# Editing a minibinder against a bacterial histidine kinase

The binder covers a mixed surface on its target, a bacterial histidine kinase. Helices and strands form a largely nonpolar patch, bordered by polar side chains and several arginines, with a further helix alongside.

Target sequence: MGSSINQDWLRAIVTLAPDAIIAADTGGVIRLWNQGAERIFGIVSGQAMGQSLDLIIPENQRNRHWEGWAKVMLSGESRYGQELLRVPAIRGDGSRFSAEFSIVMLKDEAGKITGVAAILRDVSEQWEREKRLREQLQACHDKESMG

Starting binder, 71 residues: MTKEEAKEALRKVVAENPELVDYLKALGGWAGAFAPPIPEDVSEETKALLAELKQFAYDYSDEYTEILDEQ

The two are predicted to dock like this:
């Protein structure tokens, strides 16, 4: 008997989601990289699988990321809630973009962390629009100060 | 806040509030997934400043990271 329709749909949802869906094991090694991740990062799954999450994290943020990672893996507990995080990320061509993501701790039946999944969007257009508005408001305040 | 005002404010907050440094290091970056909680006794004035610094961290992540690396 083949897969149940529920399992087929779960696989399709992950594979076809427009968002990037990425999972890494406890060593930070990429084990899942969906079609959304391929499009957003410009990195095909065959090149991402087996690589470190360093693949997508700017160099100047890696040490702090891995320090926090290690603490969570050692303690087995994460205080991360459901807040979306905005970060700079890097594409396969080395360019930067503004990413927004949430994470899920993956656990086995005993409750031991076995990996971390992320659902991530490219929010560069939204971030650029918001930043431009903030700059316009700052310019308005500067004109008032000069008058 | 201008960019330069935010840089100065961040340096001052870090210097004056060692208990916030771990939270600030996580703010606006990939380490945020593993951030410690905000200390319980944070005033509303301090919360407003942290919100402005969070926006600075999003807009100017390299500068933010550099200042915290000075610690």
């Amino acid at each position: 008997m083949g897969s149940s329709i529920n399992q087929d749909w779960l696989r399709a949802i992950v594979t076809l989601a427009p968002d990037a869906i990425i999972a890494a094991d406890t060593g930070g090694v990429i084990r899942l990289w969906n079609q959304g991740a391929e499009r957003i990062f410009g990195i095909v799954s065959g090149q991402a699988m087996g690589q470190s999450l360093d693949l997508i994290i700017p160099e100047n943020q890696r040490n702090r990321h891995w320090e926090g990672w290690a603490k969570v893996m050692l303690s087995g507990e994460s205080r991360y809630g459901q807040e979306l995080l905005r970060v700079p990320a890097i594409r396969g061509d080395g360019s930067r973009f503004s990413a927004e993501f949430s994470i899920v701790m993956l656990k086995d039946e005993a409750g031991k962390i076995t990996g971390v999944a992320a659902i991530l969007r490219d929010v560069s257009e939204q971030w650029e629009r918001e930043k431009r508005l903030r700059e316009q408001l700052q310019a308005c305040h500067d004109k008032e100060s000069m008058g | 806040m201008t960019k330069e005002e935010a840089k100065e404010a961040l340096r001052k907050v870090v210097a004056e509030n060692p208990e916030l440094v771990d939270y600030l290091k996580a703010l606006g970056g990939w380490a945020g997934a593993f951030a410690p909680p905000i200390p319980e006794d944070v005033s509303e004035e301090t919360k407003a400043l942290l919100a402005e610094l969070k926006q600075f961290a999003y807009d100017y992540s390299d500068e933010y990271t550099e200042i915290l690396d000075e610690q």

All structures and outcomes here come from computation, and none has been measured in an experiment. Each round edits the template, meaning the best binder so far, and is compared with it.

## Round 1: Asp59→Trp

What happens when a large aromatic replaces an acid in binder helix 4?

Result: Predicted binding is essentially unchanged, and the template stays. Asp59 hydrogen-bonds to target Trp127, rests against Lys131 and forms a salt bridge with Arg134. Tryptophan lies against these residues and Glu130, so added surface contact may offset the lost polar bonds.

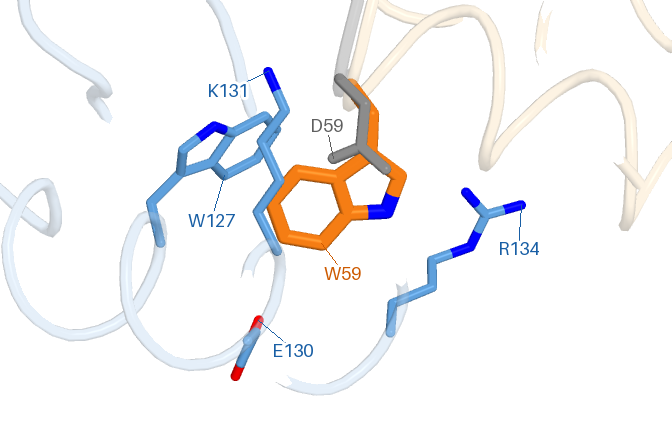
Asp59→Trp, with the old side chain gray, the new one orange, and target Trp127, Glu130, Lys131 and Arg134 blue. In every panel, a dashed line is a polar contact in that particular model; the description keeps to bonds found in a majority of the models.

## Round 2: Thr2→Ser/Lys25→Arg/Pro37→Lys/Gln55→Asn

How do three conservative swaps and a new loop lysine fare?

Result: The design comes out far behind in the prediction. Arg25 sits close to target Arg64, and Lys37 lies against target Arg79. Binder Asp62 also loses its salt bridge to target Arg96. Repulsion between positive charges is plausible, although no edit is isolated.

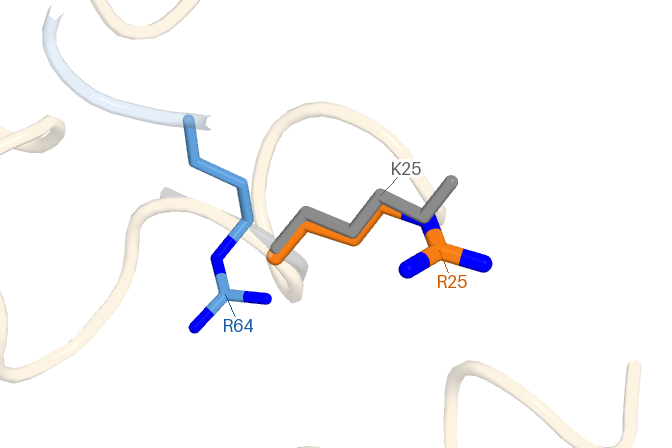
Lys25→Arg beside target Arg64.

## Round 3: Thr2→Val/Phe34→Leu/Lys54→Tyr/Leu68→Val

What follows when these edits remove a ring from binder helix 3 and a charge from helix 4?

Result: Predicted binding is greatly reduced. Phe34 contacts target His65, Gly68, Trp69 and Val72, whereas leucine reaches only Gly68 and Val72. Tyr54 gives up the salt bridge to target Glu83, and Val68 the backbone hydrogen bond to target Arg64. Any of these losses could contribute.

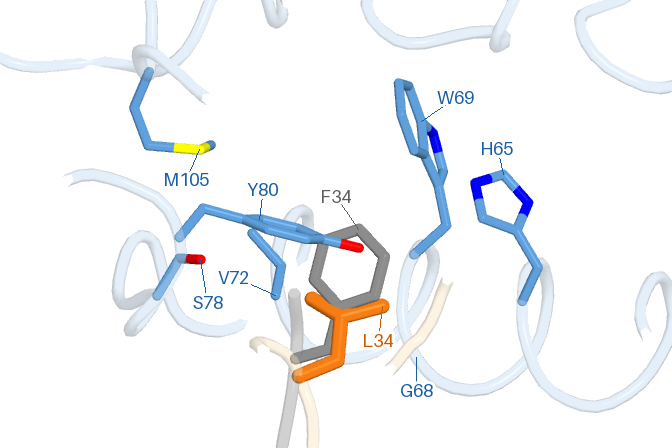
Phe34→Leu near target His65, Gly68, Trp69 and Val72.

## Round 4: Lys25→Ser/Ala31→Asn/Tyr58→Phe/Asp69→Asn

What comes of placing these uncharged side chains across binder helices 2 to 5?

Result: The design comes out ahead in the prediction and becomes the template, carrying all four edits forward. Ser25 and Asn31 stay against target Arg64. Asn69 exchanges a salt bridge with that arginine for hydrogen bonds to it and to the target's Asn60 backbone, while binder Asp22 gains a bridge to Arg64. Phe58 stays on target Arg86 and adds a backbone hydrogen bond to Trp127. Removing Lys25 may ease repulsion, but the credit belongs to the set.

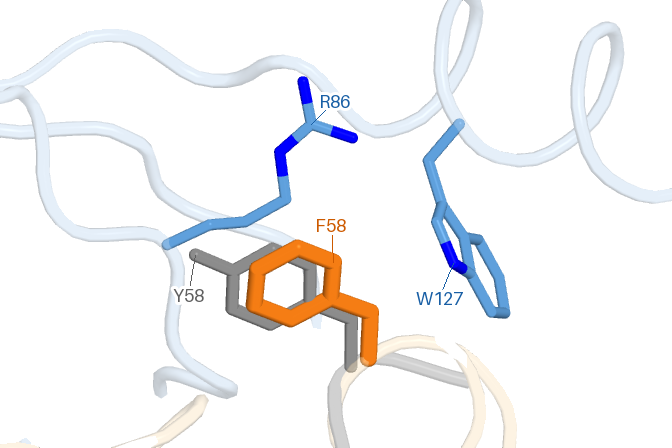
Tyr58→Phe with target Arg86 and Trp127.

## Round 5: Trp30→Leu

How does a smaller hydrophobic side chain do here in binder helix 3?

Result: Predicted binding is sharply reduced. Trp30 nestles among target Ile56, Ile57, Gln61, His65, Val87, Ala89 and Phe101. It hydrogen-bonds to the target's Pro88 backbone and, through its own backbone, to Gln61. Leucine retains only Ile56, Ile57, Ala89 and Phe101 and makes neither bond, suggesting that this pocket rewards both bulk and a hydrogen-bond donor.

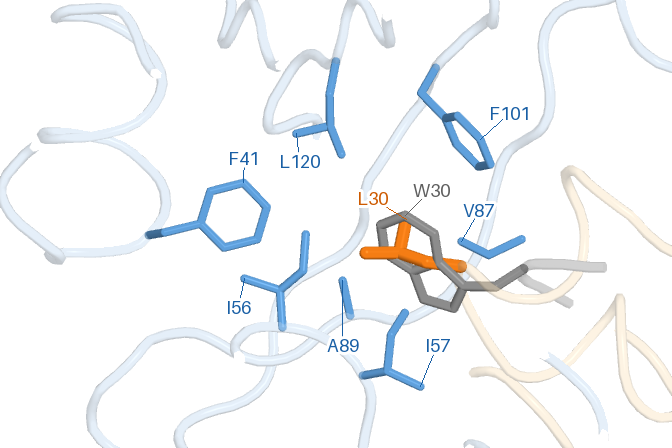
Trp30→Leu among target Ile56, Ile57, Val87, Ala89 and Phe101.

## Round 6: Gly28→Ala/Phe34→Gly/Tyr60→His/Thr65→Asp

What if two loop residues change along with binder helices 3 and 5?

Result: The design falls far behind in the prediction. In the template, Gly28 and Thr65 hydrogen-bond to target Gln61, Tyr60 meets target Lys131, and Phe34 covers the helix around target Gly68. The edited binder cannot be placed reliably, so its contacts offer no explanation.

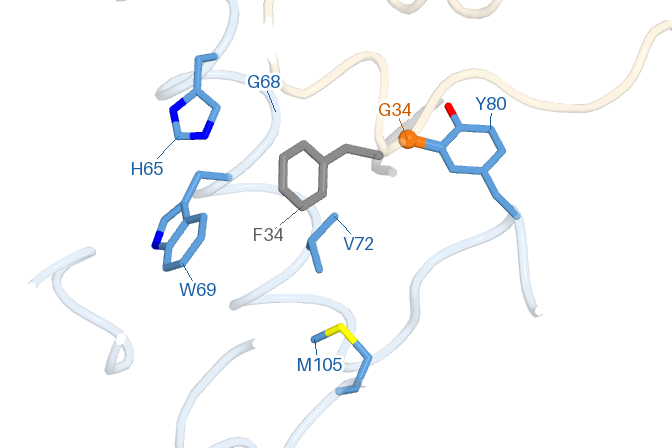
Phe34→Gly with target His65, Gly68, Trp69 and Val72.

## Round 7: Pro37→Glu

What does an acid do in the loop after binder helix 3?

Result: Predicted binding is improved, and Glu37 joins the template. Proline simply rests against target Arg79, while glutamate keeps that contact and adds a salt bridge. Binder Ala35 now meets Arg79 too, and binder Lys54 regains the bridge to target Glu83 that it lost in round 4. Charge pairing probably explains the gain, consistent with the setback of the Lys37 design in round 2.

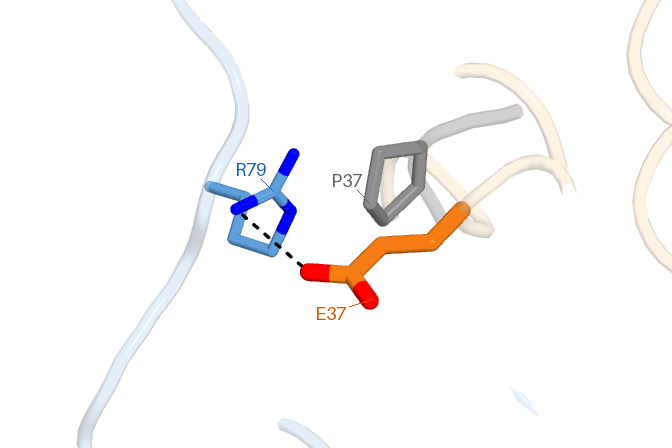
Pro37→Glu beside target Arg79.

## Round 8: Trp30→Asn

How does a small amide compare with the binder's tryptophan?

Result: It comes out far behind in the prediction, with no dependable placement on the target. Asparagine can donate hydrogen bonds, but is presumably too short and polar for the pocket that tryptophan fills.

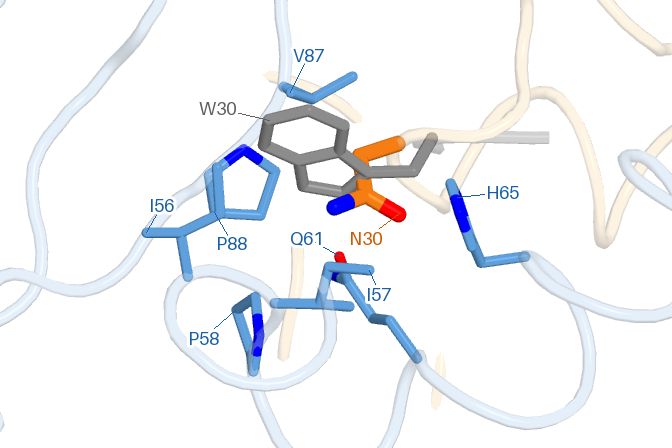
Trp30→Asn with target Ile56, Ile57, Gln61, His65, Val87 and Pro88.

## Round 9: Leu68→Glu

What does an acid do near the end of binder helix 5?

Result: Predicted binding is greatly reduced. Glu68 keeps leucine's backbone hydrogen bond to target Arg64 and lies against it, without forming a salt bridge. Binder Ser25, Trp30 and Phe34 lose contact with target Arg64, Gln61 and His65, respectively. The acid may unsettle the neighboring fit despite its complementary charge.

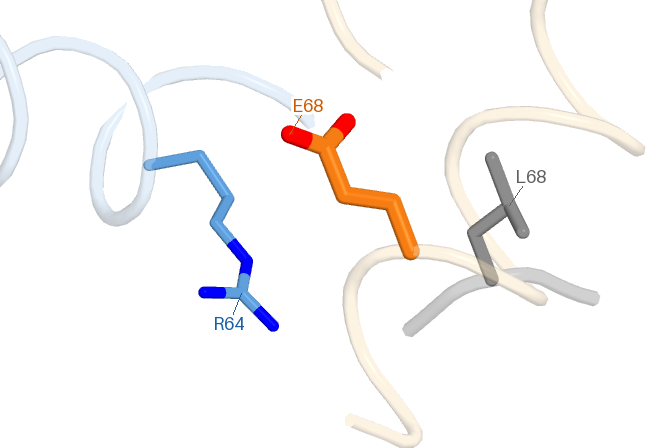
Leu68→Glu next to target Arg64.

## Round 10: Ala33→Glu/Gln55→Met/Asp62→Phe/Thr65→Ile

What if binder helix 3 gains an acid while helices 4 and 5 become more hydrophobic?

Result: The design lands far behind in the prediction, and its position is uncertain. The edits put a charge where Ala33 meets target Ile103, and remove side chains that bond to target Asn60, Gln61 and Arg96. Both changes look chemically unsuitable, but their effects cannot be separated.

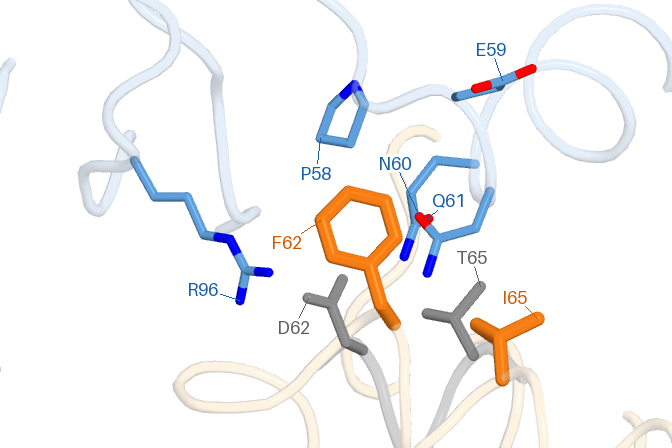
Asp62→Phe/Thr65→Ile near target Asn60, Gln61 and Arg96.

## Round 11: Ala33→Gly/Phe34→Gly/Thr65→Asp/Asn69→Asp

How do paired glycines in binder helix 3 and aspartates in helix 5 fare?

Result: Predicted binding is strongly reduced. Gly34 only grazes the target helix that phenylalanine covers, and binder Trp30 loses target Ala89 and Phe101. Asp65 hydrogen-bonds to target Asn60 and Gln61, but Asp69 has no lasting partner. Lost bulk and a more flexible helix may both contribute.

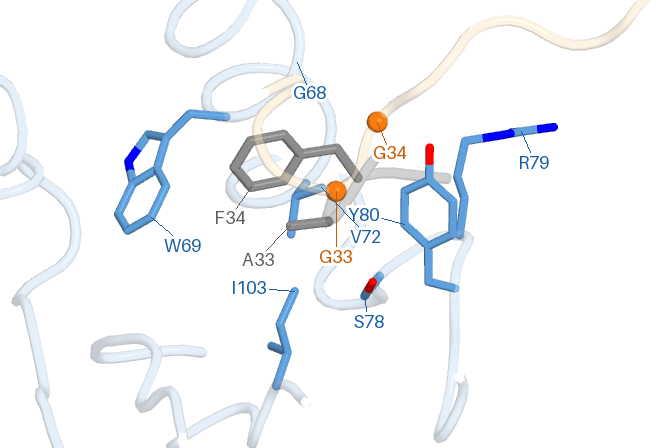
Ala33→Gly/Phe34→Gly with target Gly68, Trp69, Val72, Arg79 and Ile103.

## Round 12: Gly32→Tyr

What happens when a ring replaces glycine in binder helix 3?

Result: The design trails far behind in the prediction. Gly32 just brushes target Tyr80 and Leu85. Tyrosine engages both, along with target Trp69, Phe101 and Ile103, while binder Asp59 loses contact with target Lys131. The richer local contacts do not explain the outcome.

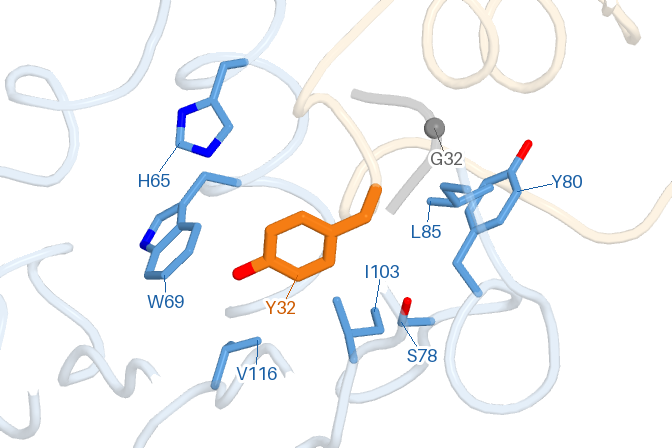
Gly32→Tyr among target Trp69, Tyr80, Leu85 and Ile103.

## Round 13: Phe34→Ser

How does a small hydroxyl side chain compare with the binder's phenylalanine?

Result: Predicted binding is reduced by a wide margin. Of the ring's target partners, serine keeps only Gly68, adding a backbone hydrogen bond to Tyr80. Binder Gly28 also loses its bond to target Gln61. New polar contacts apparently cannot replace the ring's broad nonpolar face.

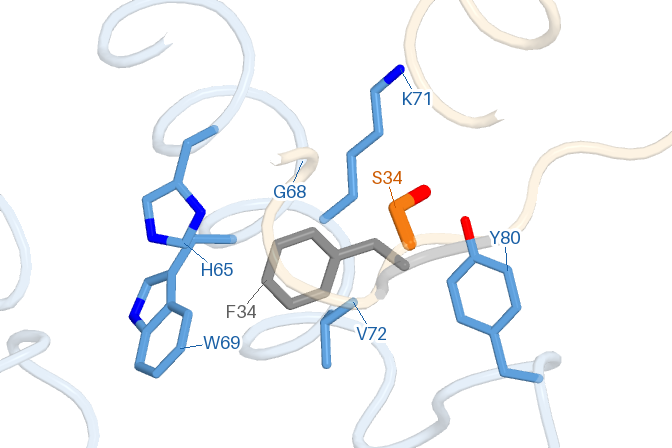
Phe34→Ser near target His65, Gly68, Trp69, Val72 and Tyr80.

## Round 14: Gly32→Leu

What does a branched aliphatic side chain do at binder position 32?

Result: It comes out far behind in the prediction. Leu32 reaches target Trp69 and bonds backbone to backbone with Arg79, but binder Asn31, Ala33 and Phe34 lose target Arg64, Ile103 and His65, respectively. Together with round 12, this suggests that the helix sits best without bulk here.

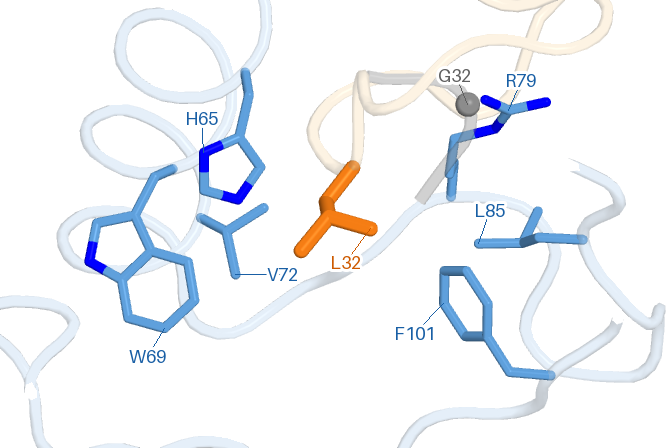
Gly32→Leu, with the old binder laid onto the new pose, near target His65, Trp69, Arg79 and Leu85.

## Round 15: Phe34→Gly

What if removing this binder side chain is the only edit?

Result: Predicted binding is heavily reduced. Glycine makes only faint contact with target Val72 and Ser78, and binder Trp30 loses target Ala89 and Phe101. The ring therefore seems to help seat the tryptophan as well as making its own contacts.

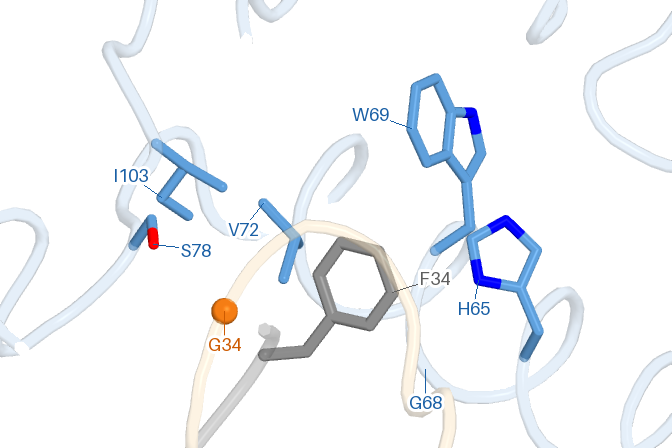
Phe34→Gly with target His65, Gly68, Trp69, Val72 and Ser78.

## Round 16: Gly28→Ala/Trp30→Phe/Gly32→Ala/Gln55→Glu

How does the binder respond to two alanines, a smaller aromatic and a helix 4 acid?

Result: The design comes out behind in the prediction. Phe30 stays in the pocket and reaches target Phe41 and Leu120, but lacks tryptophan's hydrogen bonds. Ala28 preserves the backbone bond to target Gln61, Ala32 makes only light contact, and Glu55 forms a salt bridge with target Arg134. That bridge may cushion the loss, though it is not tested alone.

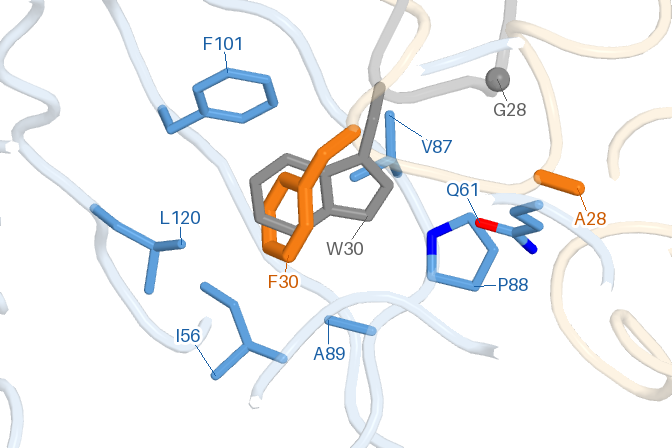
Gly28→Ala/Trp30→Phe among target Ile56, Gln61, Val87, Phe101 and Leu120.

## Round 17: Val21→Thr/Trp30→Phe/Glu37→Ser/Glu63→Asp

How does the same aromatic fare alongside these polar edits?

Result: Predicted binding is greatly reduced. Phe30 again occupies the pocket without hydrogen bonds, and Ser37 replaces the salt bridge to target Arg79 with a hydrogen bond. Thr21 and Asp63 make no persistent target contact, so binder positions 30 and 37 are the likelier causes.

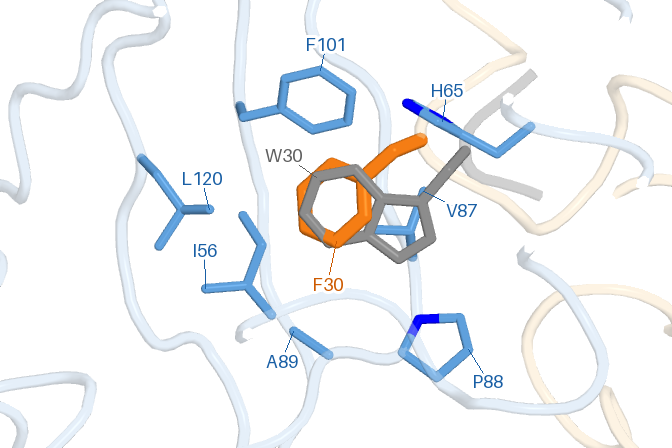
Trp30→Phe among target Ile56, Val87, Pro88, Ala89 and Phe101.

## Round 18: Gln55→Phe

What happens when an aromatic replaces an amide in binder helix 4?

Result: The design ends up far behind in the prediction. Phenylalanine keeps glutamine's contact with target Arg134 and adds Trp127. However, binder Trp30 loses contact with target Gln61, Ala35 leaves target Arg79, and Lys54 loses its bridge to target Glu83. The local gain may come at the expense of the wider fit.

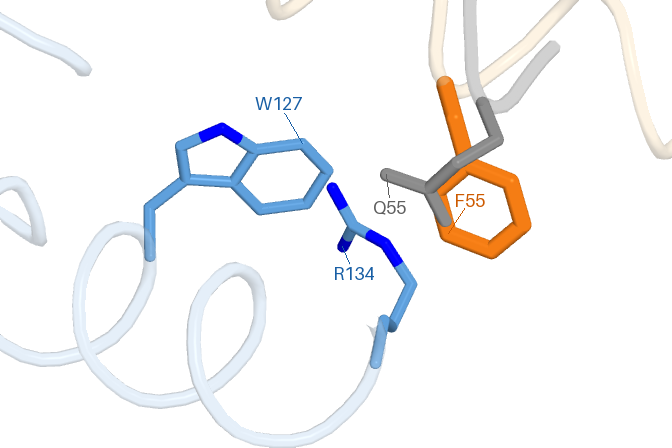
Gln55→Phe beside target Trp127 and Arg134.

## Final design: Lys25→Ser/Ala31→Asn/Pro37→Glu/Tyr58→Phe/Asp69→Asn

The best design combines rounds 4 and 7. Its predicted binding is improved over the start, and its interface is modelled with confidence.

Final sequence: MTKEEAKEALRKVVAENPELVDYLSALGGWNGAFAPEIPEDVSEETKALLAELKQFAFDYSDEYTEILNEQ

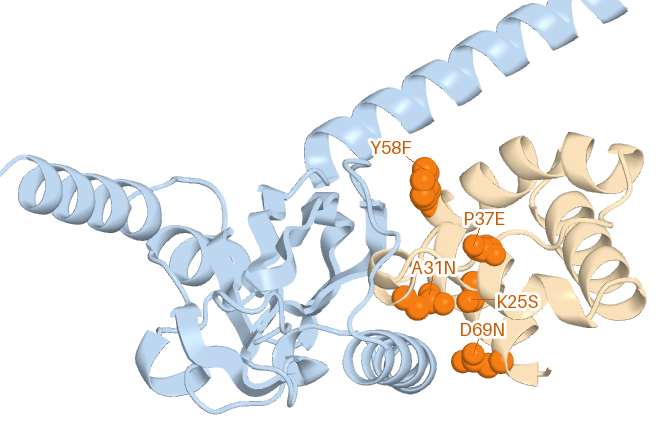
The final complex, with the target pale blue, the binder pale orange and side chains that differ from the start as orange spheres.

## What this target wants from a binder

The predictions favor two aromatic anchors on binder helix 3. Trp30 fills the nonpolar pocket and hydrogen-bonds to the target's Pro88 backbone, while Phe34 covers target His65, Gly68, Trp69 and Val72. Every design replacing either comes out behind. Between them, glycine is preferred at position 32.

Around these anchors, the predictions favor matched polar partners, most clearly binder Glu37 opposite target Arg79. Binder Ser25, Asn31 and Asn69 around target Arg64 are supported as a set with binder Phe58. The final model also keeps salt bridges from binder Lys54, Asp59 and Asp62 to target Glu83, Arg134 and Arg96, although position 59 tolerates tryptophan in the starting design.

The predictions argue against shrinking the anchors, adding bulk at binder position 32, or introducing Phe55 or Glu68, and more tentatively against positive charges beside the target's arginines. A new contact is best judged by what happens to the rest of the interface.